User: How can a small helical binder grip a surface where exposed leucines and aromatic rings lie among charged and polar side chains? The target is a VbhA domain-containing antitoxin protein from Zetaproteobacteria.

Target: MSHSEKTTYANADQWRAAAMARSLTIPAEISEQRQQAAACHNIQEGVTDSDTLLDQQLYIRGKMELDEYQEYLLFKHGQAG

Starting binder: MSKKEKAERKFKKLKKVFKKKLKKNKLSPSFINEFALVLALYPRTMGDDAEEFIEAIADIDEDDLKKYAEDFADEIIKRLEEYKKKR

Backbone model:
Amino acid sequence: MSHSEKTTYANADQWRAAAMARSLTIPAEISEQRQQAAACHNIQEGVTDSDTLLDQQLYIRGKMELDEYQEYLLFKHGQAG
Amino acid sequence: MSKKEKAERKFKKLKKVFKKKLKKNKLSPSFINEFALVLALYPRTMGDDAEEFIEAIADIDEDDLKKYAEDFADEIIKRLEEYKKKR
Repeated sequence: MSHSEKTTYANADQWRAAAMARSLTIPAEISEQRQQAAACHNIQEGVTDSDTLLDQQLYIRGKMELDEYQEYLLFKHGQAG
Repeated sequence: MSKKEKAERKFKKLKKVFKKKLKKNKLSPSFINEFALVLALYPRTMGDDAEEFIEAIADIDEDDLKKYAEDFADEIIKRLEEYKKKR
């Protein structure tokens, strides 16, 4: 088991940082659609905290797709609580 | 009412049902709000076509909408408990 990528992270901050560092990109048009949907949600629900907004960028920028994003959120909130 | 307006109404109801179920199960507001966005984005993973998204949710039957929201909430509660047990 030499130099394979990690399958677990010590905490949510580490996971988010690692994901944000990925060179993965998605088309700008798709990222804009994700940003618009998130903005609409944030206005409707009153979401303003910077930590949550930073989490959303994981999906908006295509650093995570939705299945990984769900696992990340479960890890973050399962570890904290 | 346009399809877009119908979809927005259905999406708001979907989130309301989802959030109500999670609140009843004592989940935090922070968690609920983060996962409510996942629910709103789920249709887009099926093709990213805004037209498909609008059509899929605009005319969804109310009972199907409620079942979808509650089933997703139940799955999230179960998965969260599994993560807590791994600690």

Reply: It has to cover the greasy patches while offering partners to nearby polar groups. Here the binder's second helix lies across the site, flanked by its first and fourth. Every structure and effect discussed comes from a computer prediction, with no binding measurements behind it.

User: The opening round changes I to W at position 76, R to L at 79 and R to H at 87. What happens?

Reply: Predicted affinity is lower, so the starting design stays. W76 packs against the target's Q70 and L74, but L79 gives up arginine's hydrogen bond to target Q70 and salt bridge to E71, and H87 loses hold of the target's tail. The added packing apparently cannot compensate.

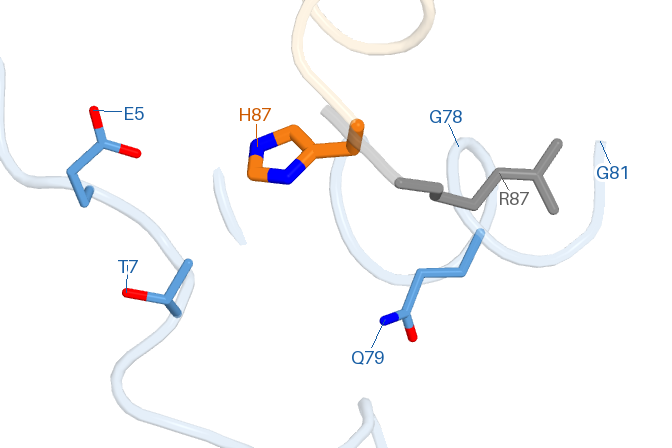
R to H at position 87 near target G78 and Q79, with the old side chain gray, the new one orange and target residues blue. Throughout, dashed lines are the polar contacts of just the one model drawn; a bond that most other predictions lack is treated as absent in the text.

User: What about F to V at position 11 and R to L at 87?

Reply: Predicted binding is essentially unchanged, and neither is kept. Binder F11 only grazed the target. L87 rests on target Q79 without arginine's hydrogen bonds to the backbone there, suggesting those bonds are dispensable.

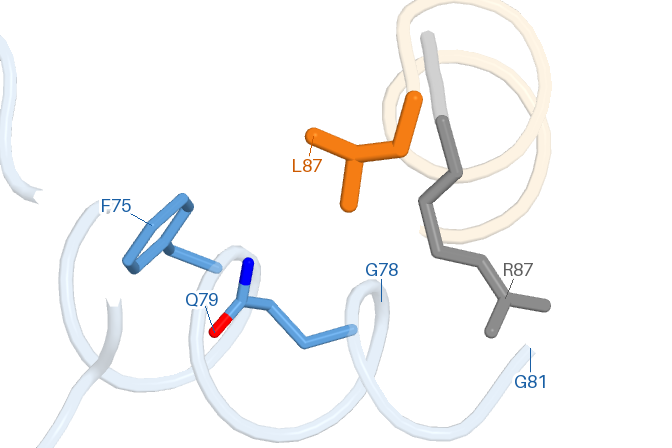
R to L at position 87, with target G78 and Q79.

User: And K to F at position 19, F to M at 35 and V to E at 38?

Reply: These are predicted to diminish binding. F19 forfeits a salt bridge to target E45, while M35 preserves phenylalanine's contacts. E38 hydrogen-bonds to target Q70 but abandons valine's packing on L66 and Y69, probably a poor place for a charge.

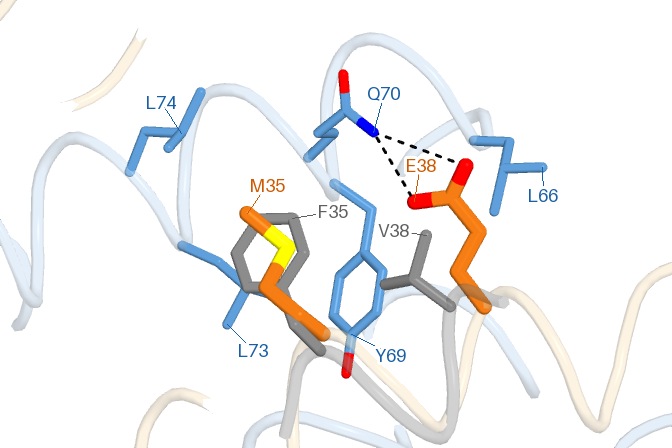
F to M at position 35 and V to E at 38, with target L66, Y69, Q70 and L74.

User: Suppose K goes to S at position 15, R to L at 79 and Y to L at 83.

Reply: Affinity is predicted to fall. Serine is too short for lysine's bonds to target H41, Q44 and E45. On the fourth helix, neither leucine can bond to target E71 as arginine and tyrosine did. Any of these losses could contribute.

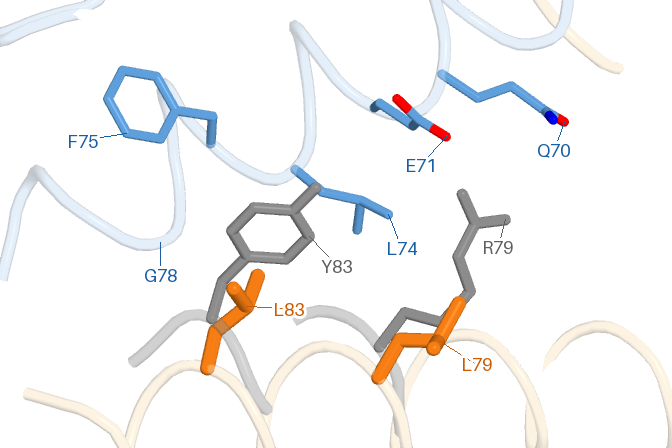
Y to L at position 83 and R to L at 79, with target E71, L74 and F75.

User: How do R to L at position 44, T to F at 45 and R to Y at 79 fare?

Reply: Together they diminish predicted binding. L44 remains marginal, and F45 packs on target L66 as threonine did. Y79 still covers target L74, but the salt bridge to E71 goes, as does binder Y83's bond to that glutamate, which may explain the decline.

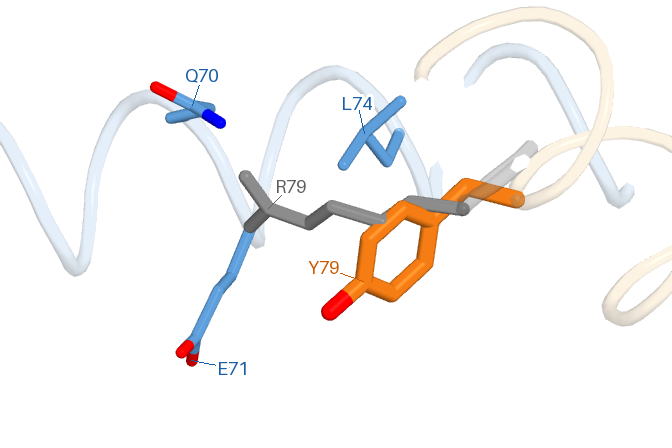
R to Y at position 79, with target Q70, E71 and L74.

User: What of K to N at position 15 and S to T at 30?

Reply: The predicted affinity is lower. Position 30 only brushes target H77 either way. The likelier cause is N15, which lacks lysine's reach and charge and loses target H41, Q44 and E45.

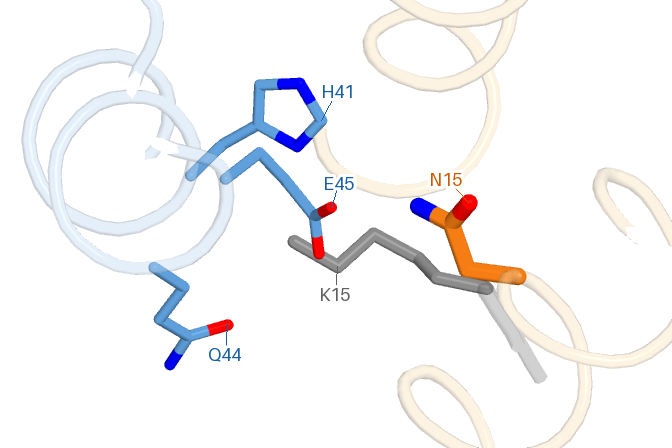
K to N at position 15, with target H41, Q44 and E45.

User: Next comes F to I at position 11 and N to K at 33.

Reply: This pair is predicted to boost binding, and both enter the best design so far. K33 retains the backbone hydrogen bond to target H41 and lays its long side chain against target E45 and V47. Since I11 makes no lasting contact, lysine is the more plausible contributor.

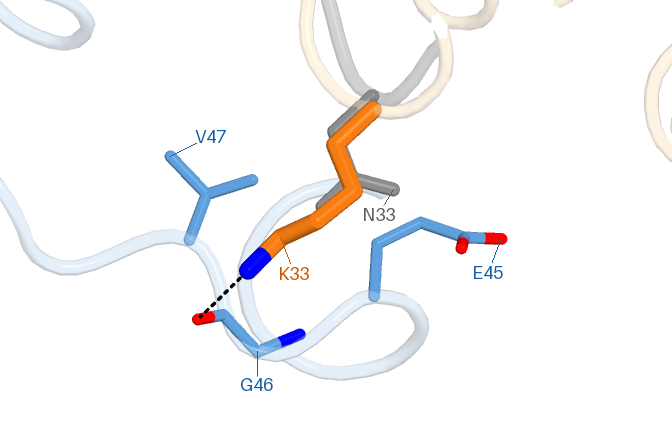
N to K at position 33, with target E45, G46 and V47.

User: What follows from E to W at position 34, F to H at 35 and R to N at 44?

Reply: Predicted affinity is much lower, and the model cannot place the binder reliably. Binder E34 had bonded to target K76 and H77, F35 had covered L73 and L74, and R44 had rested on A37. Bulk at 34 and polarity at 35 may disrupt the fit, but the new contacts are unknown.

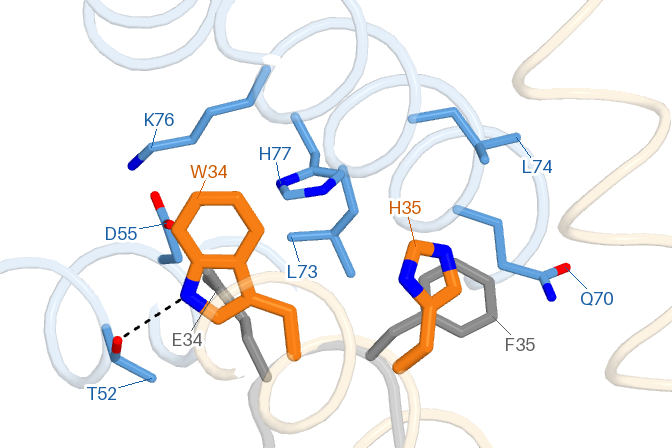
E to W at position 34 and F to H at 35, with target L73, L74, K76 and H77.

User: And A to L at position 40, T to E at 45 and A to F at 50?

Reply: A large boost in binding is predicted, and all three are carried forward. Threonine merely packed on target Y59. Binder E45 hydrogen-bonds to it, packs on L66 too and forms a salt bridge with target R34, despite the nearby negative E65. Binder Y42 also gains a bond to target D67. L40 and F50 make no stable target contact, though they might help indirectly.

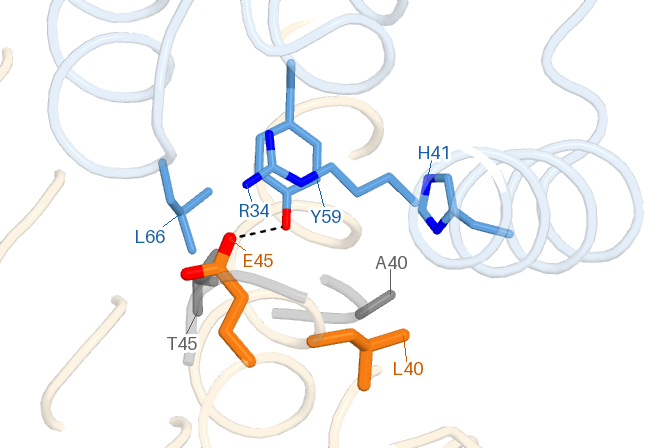
T to E at position 45 and A to L at 40, with target R34, H41, Y59 and L66.

User: How about K to R at position 15 and Y to F at 83?

Reply: Predicted affinity is far below that of the best design so far. R15 keeps lysine's partners, whereas F83, lacking a hydroxyl, loses the bond to target E71 and retains only packing on F75. Binder E45 also lets go of target Y59. The hydroxyl is a suspect, though arginine may subtly shift the fit.

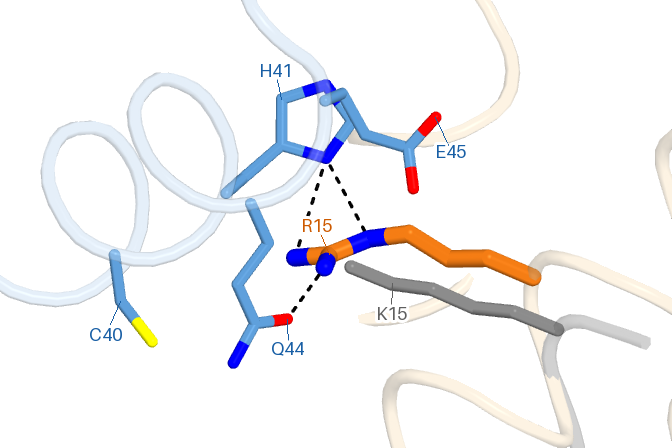
K to R at position 15, with target H41, Q44 and E45.

User: Then Y to T at position 42 and R to L at 44?

Reply: They are predicted to diminish binding. Tyrosine packed on target L66 and Q70 and hydrogen-bonded to D67, while the much shorter threonine hardly reaches L66. L44 also loosens the contact with target A37, so both may cost something.

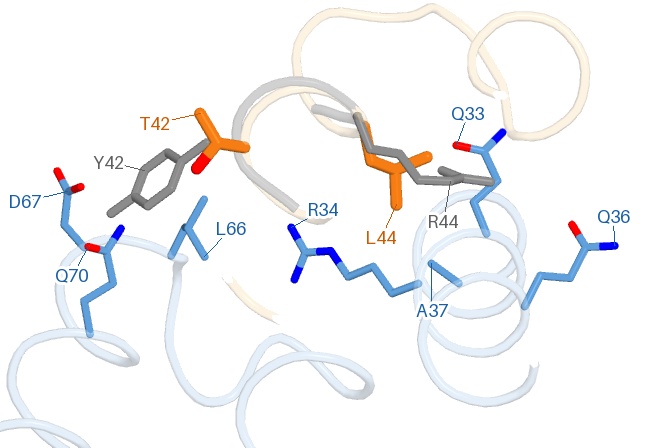
Y to T at position 42 and R to L at 44, with target A37, L66, D67 and Q70.

User: Consider K to A at position 15, K to R at 19 and F to E at 31.

Reply: Affinity drops sharply in the prediction. R19 preserves its salt bridge to target E45, but A15 loses lysine's polar network and E31 no longer covers target L74. Binder E45's bridge to target R34 disappears too, suggesting damage across the interface.

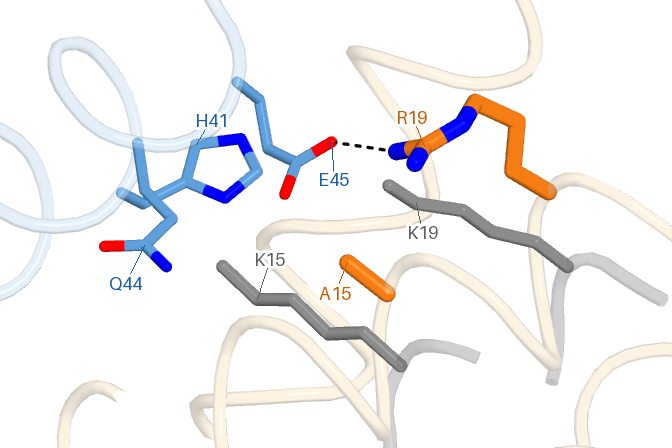
K to A at position 15 and K to R at 19, with target H41, Q44 and E45.

User: What do F to T at position 72 and R to Q at 87 do?

Reply: They greatly diminish predicted binding, which the contacts do little to explain. Q87 still hydrogen-bonds to target Q79, and binder F72 scarcely met the target. Its ring may instead support the binder's own fold.

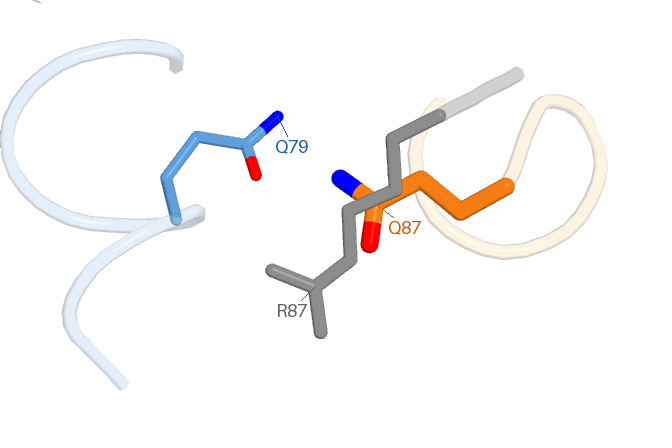
R to Q at position 87 near target Q79, with the old binder overlaid on the new pose.

User: And K to E at position 33, D to L at 48 and F to L at 72?

Reply: Predicted affinity is much lower. E33 keeps lysine's contacts with target H41 and V47 but puts a negative charge beside target E45, which probably repels it. Neither leucine holds the target, though losing binder F72 may again disturb the fold.

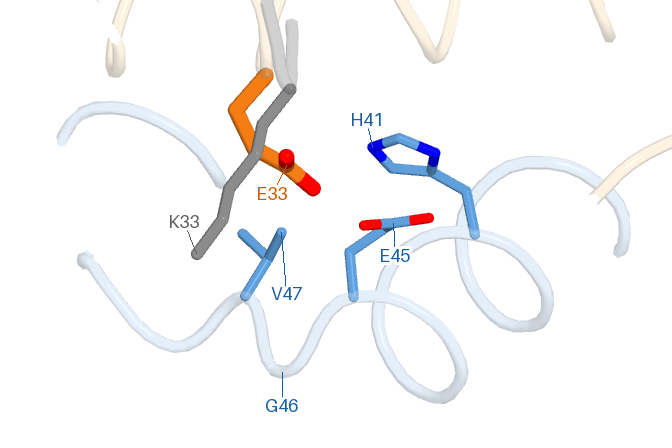
K to E at position 33, with target H41, E45 and V47.

User: What about A to Q at position 36, G to A at 47 and R to N at 87?

Reply: Predicted affinity is higher, so all three join the best design so far. The contacts offer no clear reason: Q36 skims target H41 and E45, A47 stays clear, and N87 loses a bond to target Q79. Elsewhere, binder K33 gains packing on target E45 and binder I76 on Q70, while two salt bridges vanish.

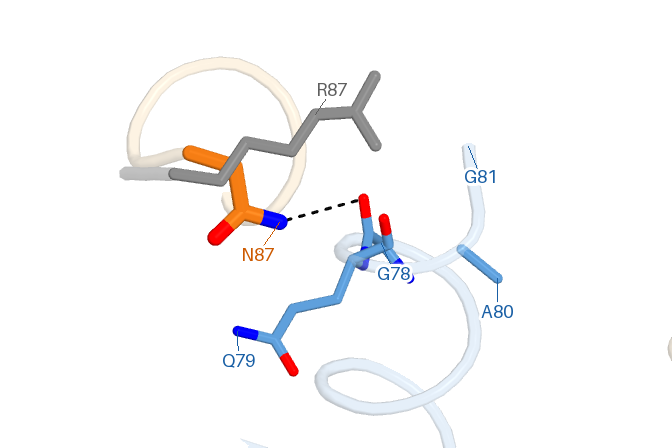
R to N at position 87, with target G78 and Q79.

User: How do I to F at position 76 and Y to A at 83 turn out?

Reply: The prediction is for diminished binding. F76 sits more loosely on target Q70 and L74 than isoleucine did. A83 gives up the hydrogen bond to target E71 and the packing on F75, leaving that patch less well covered.

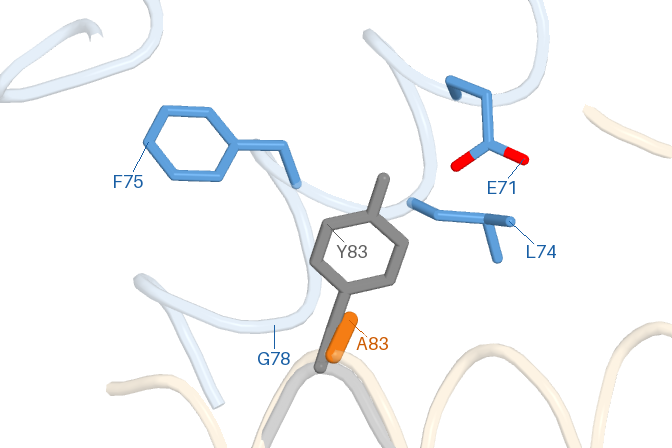
Y to A at position 83, with target E71, L74 and F75.

User: And K to E at position 15, E to Y at 34 and Y to S at 42?

Reply: These are predicted to diminish binding severely. E15 still bonds to target Q44 but now faces the like charge of target E45. Y34 keeps packing yet loses the hydrogen bonds to target T52 and H77, and S42 loses those to D67 and Q70.

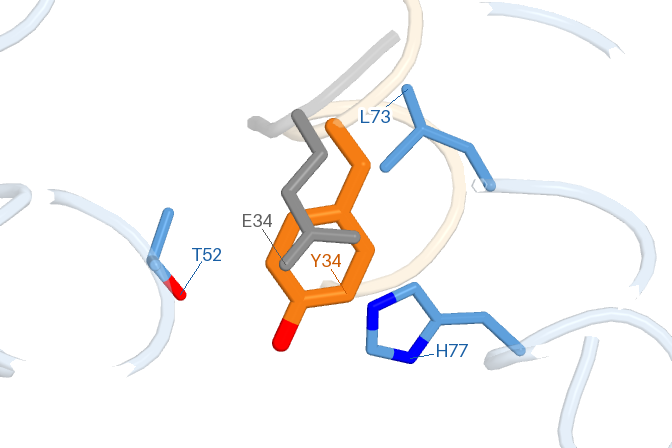
E to Y at position 34, with target T52, L73 and H77.

User: Which design comes out best, and what does this target want?

Reply: The best combines binder I11, K33, Q36, L40, E45, A47, F50 and N87. Its interface is modelled confidently, with predicted affinity far above the start.

Final binder: MSKKEKAERKIKKLKKVFKKKLKKNKLSPSFIKEFQLVLLLYPREMADDFEEFIEAIADIDEDDLKKYAEDFADEIIKRLEEYKKKN

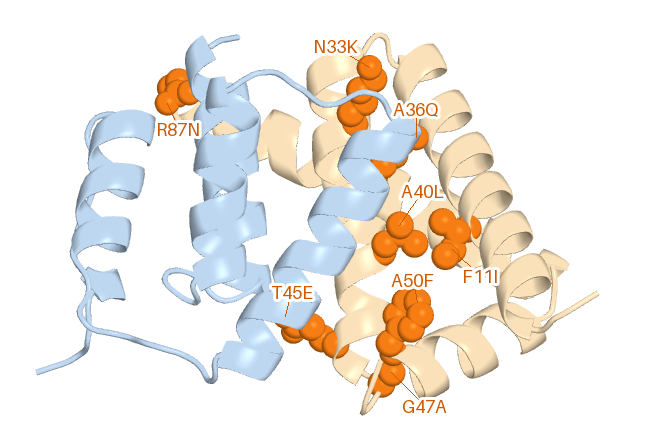
The final complex, with the target pale blue, the binder pale orange and side chains that differ from the start as orange spheres.

The predictions favor a hydrophobic center on the second helix: binder F31, F35, L37, V38 and L41 against target H77, L73, L74, A38, Y69, Y59 and L66. Binder I76 and L80 add cover over target L74.

Around that center, they favor matched polar groups. Binder K15 and K33 suit the region around target E45, binder E45 suits target R34 and Y59, and binder E34 bonds to target T52 and H77. Binder Y42 and Y83 combine ring packing with hydrogen bonds to target D67 and E71, and binder R79 adds a salt bridge to E71.

The predictions argue against acids at binder positions 15, 31, 33 and 38, aromatic rings at 34, removing either tyrosine's hydroxyl or the charge at 79, and shrinking F72. Because replacements always come in groups, each preference is an inference, best supported where it recurs, as at binder positions 15, 79 and 83.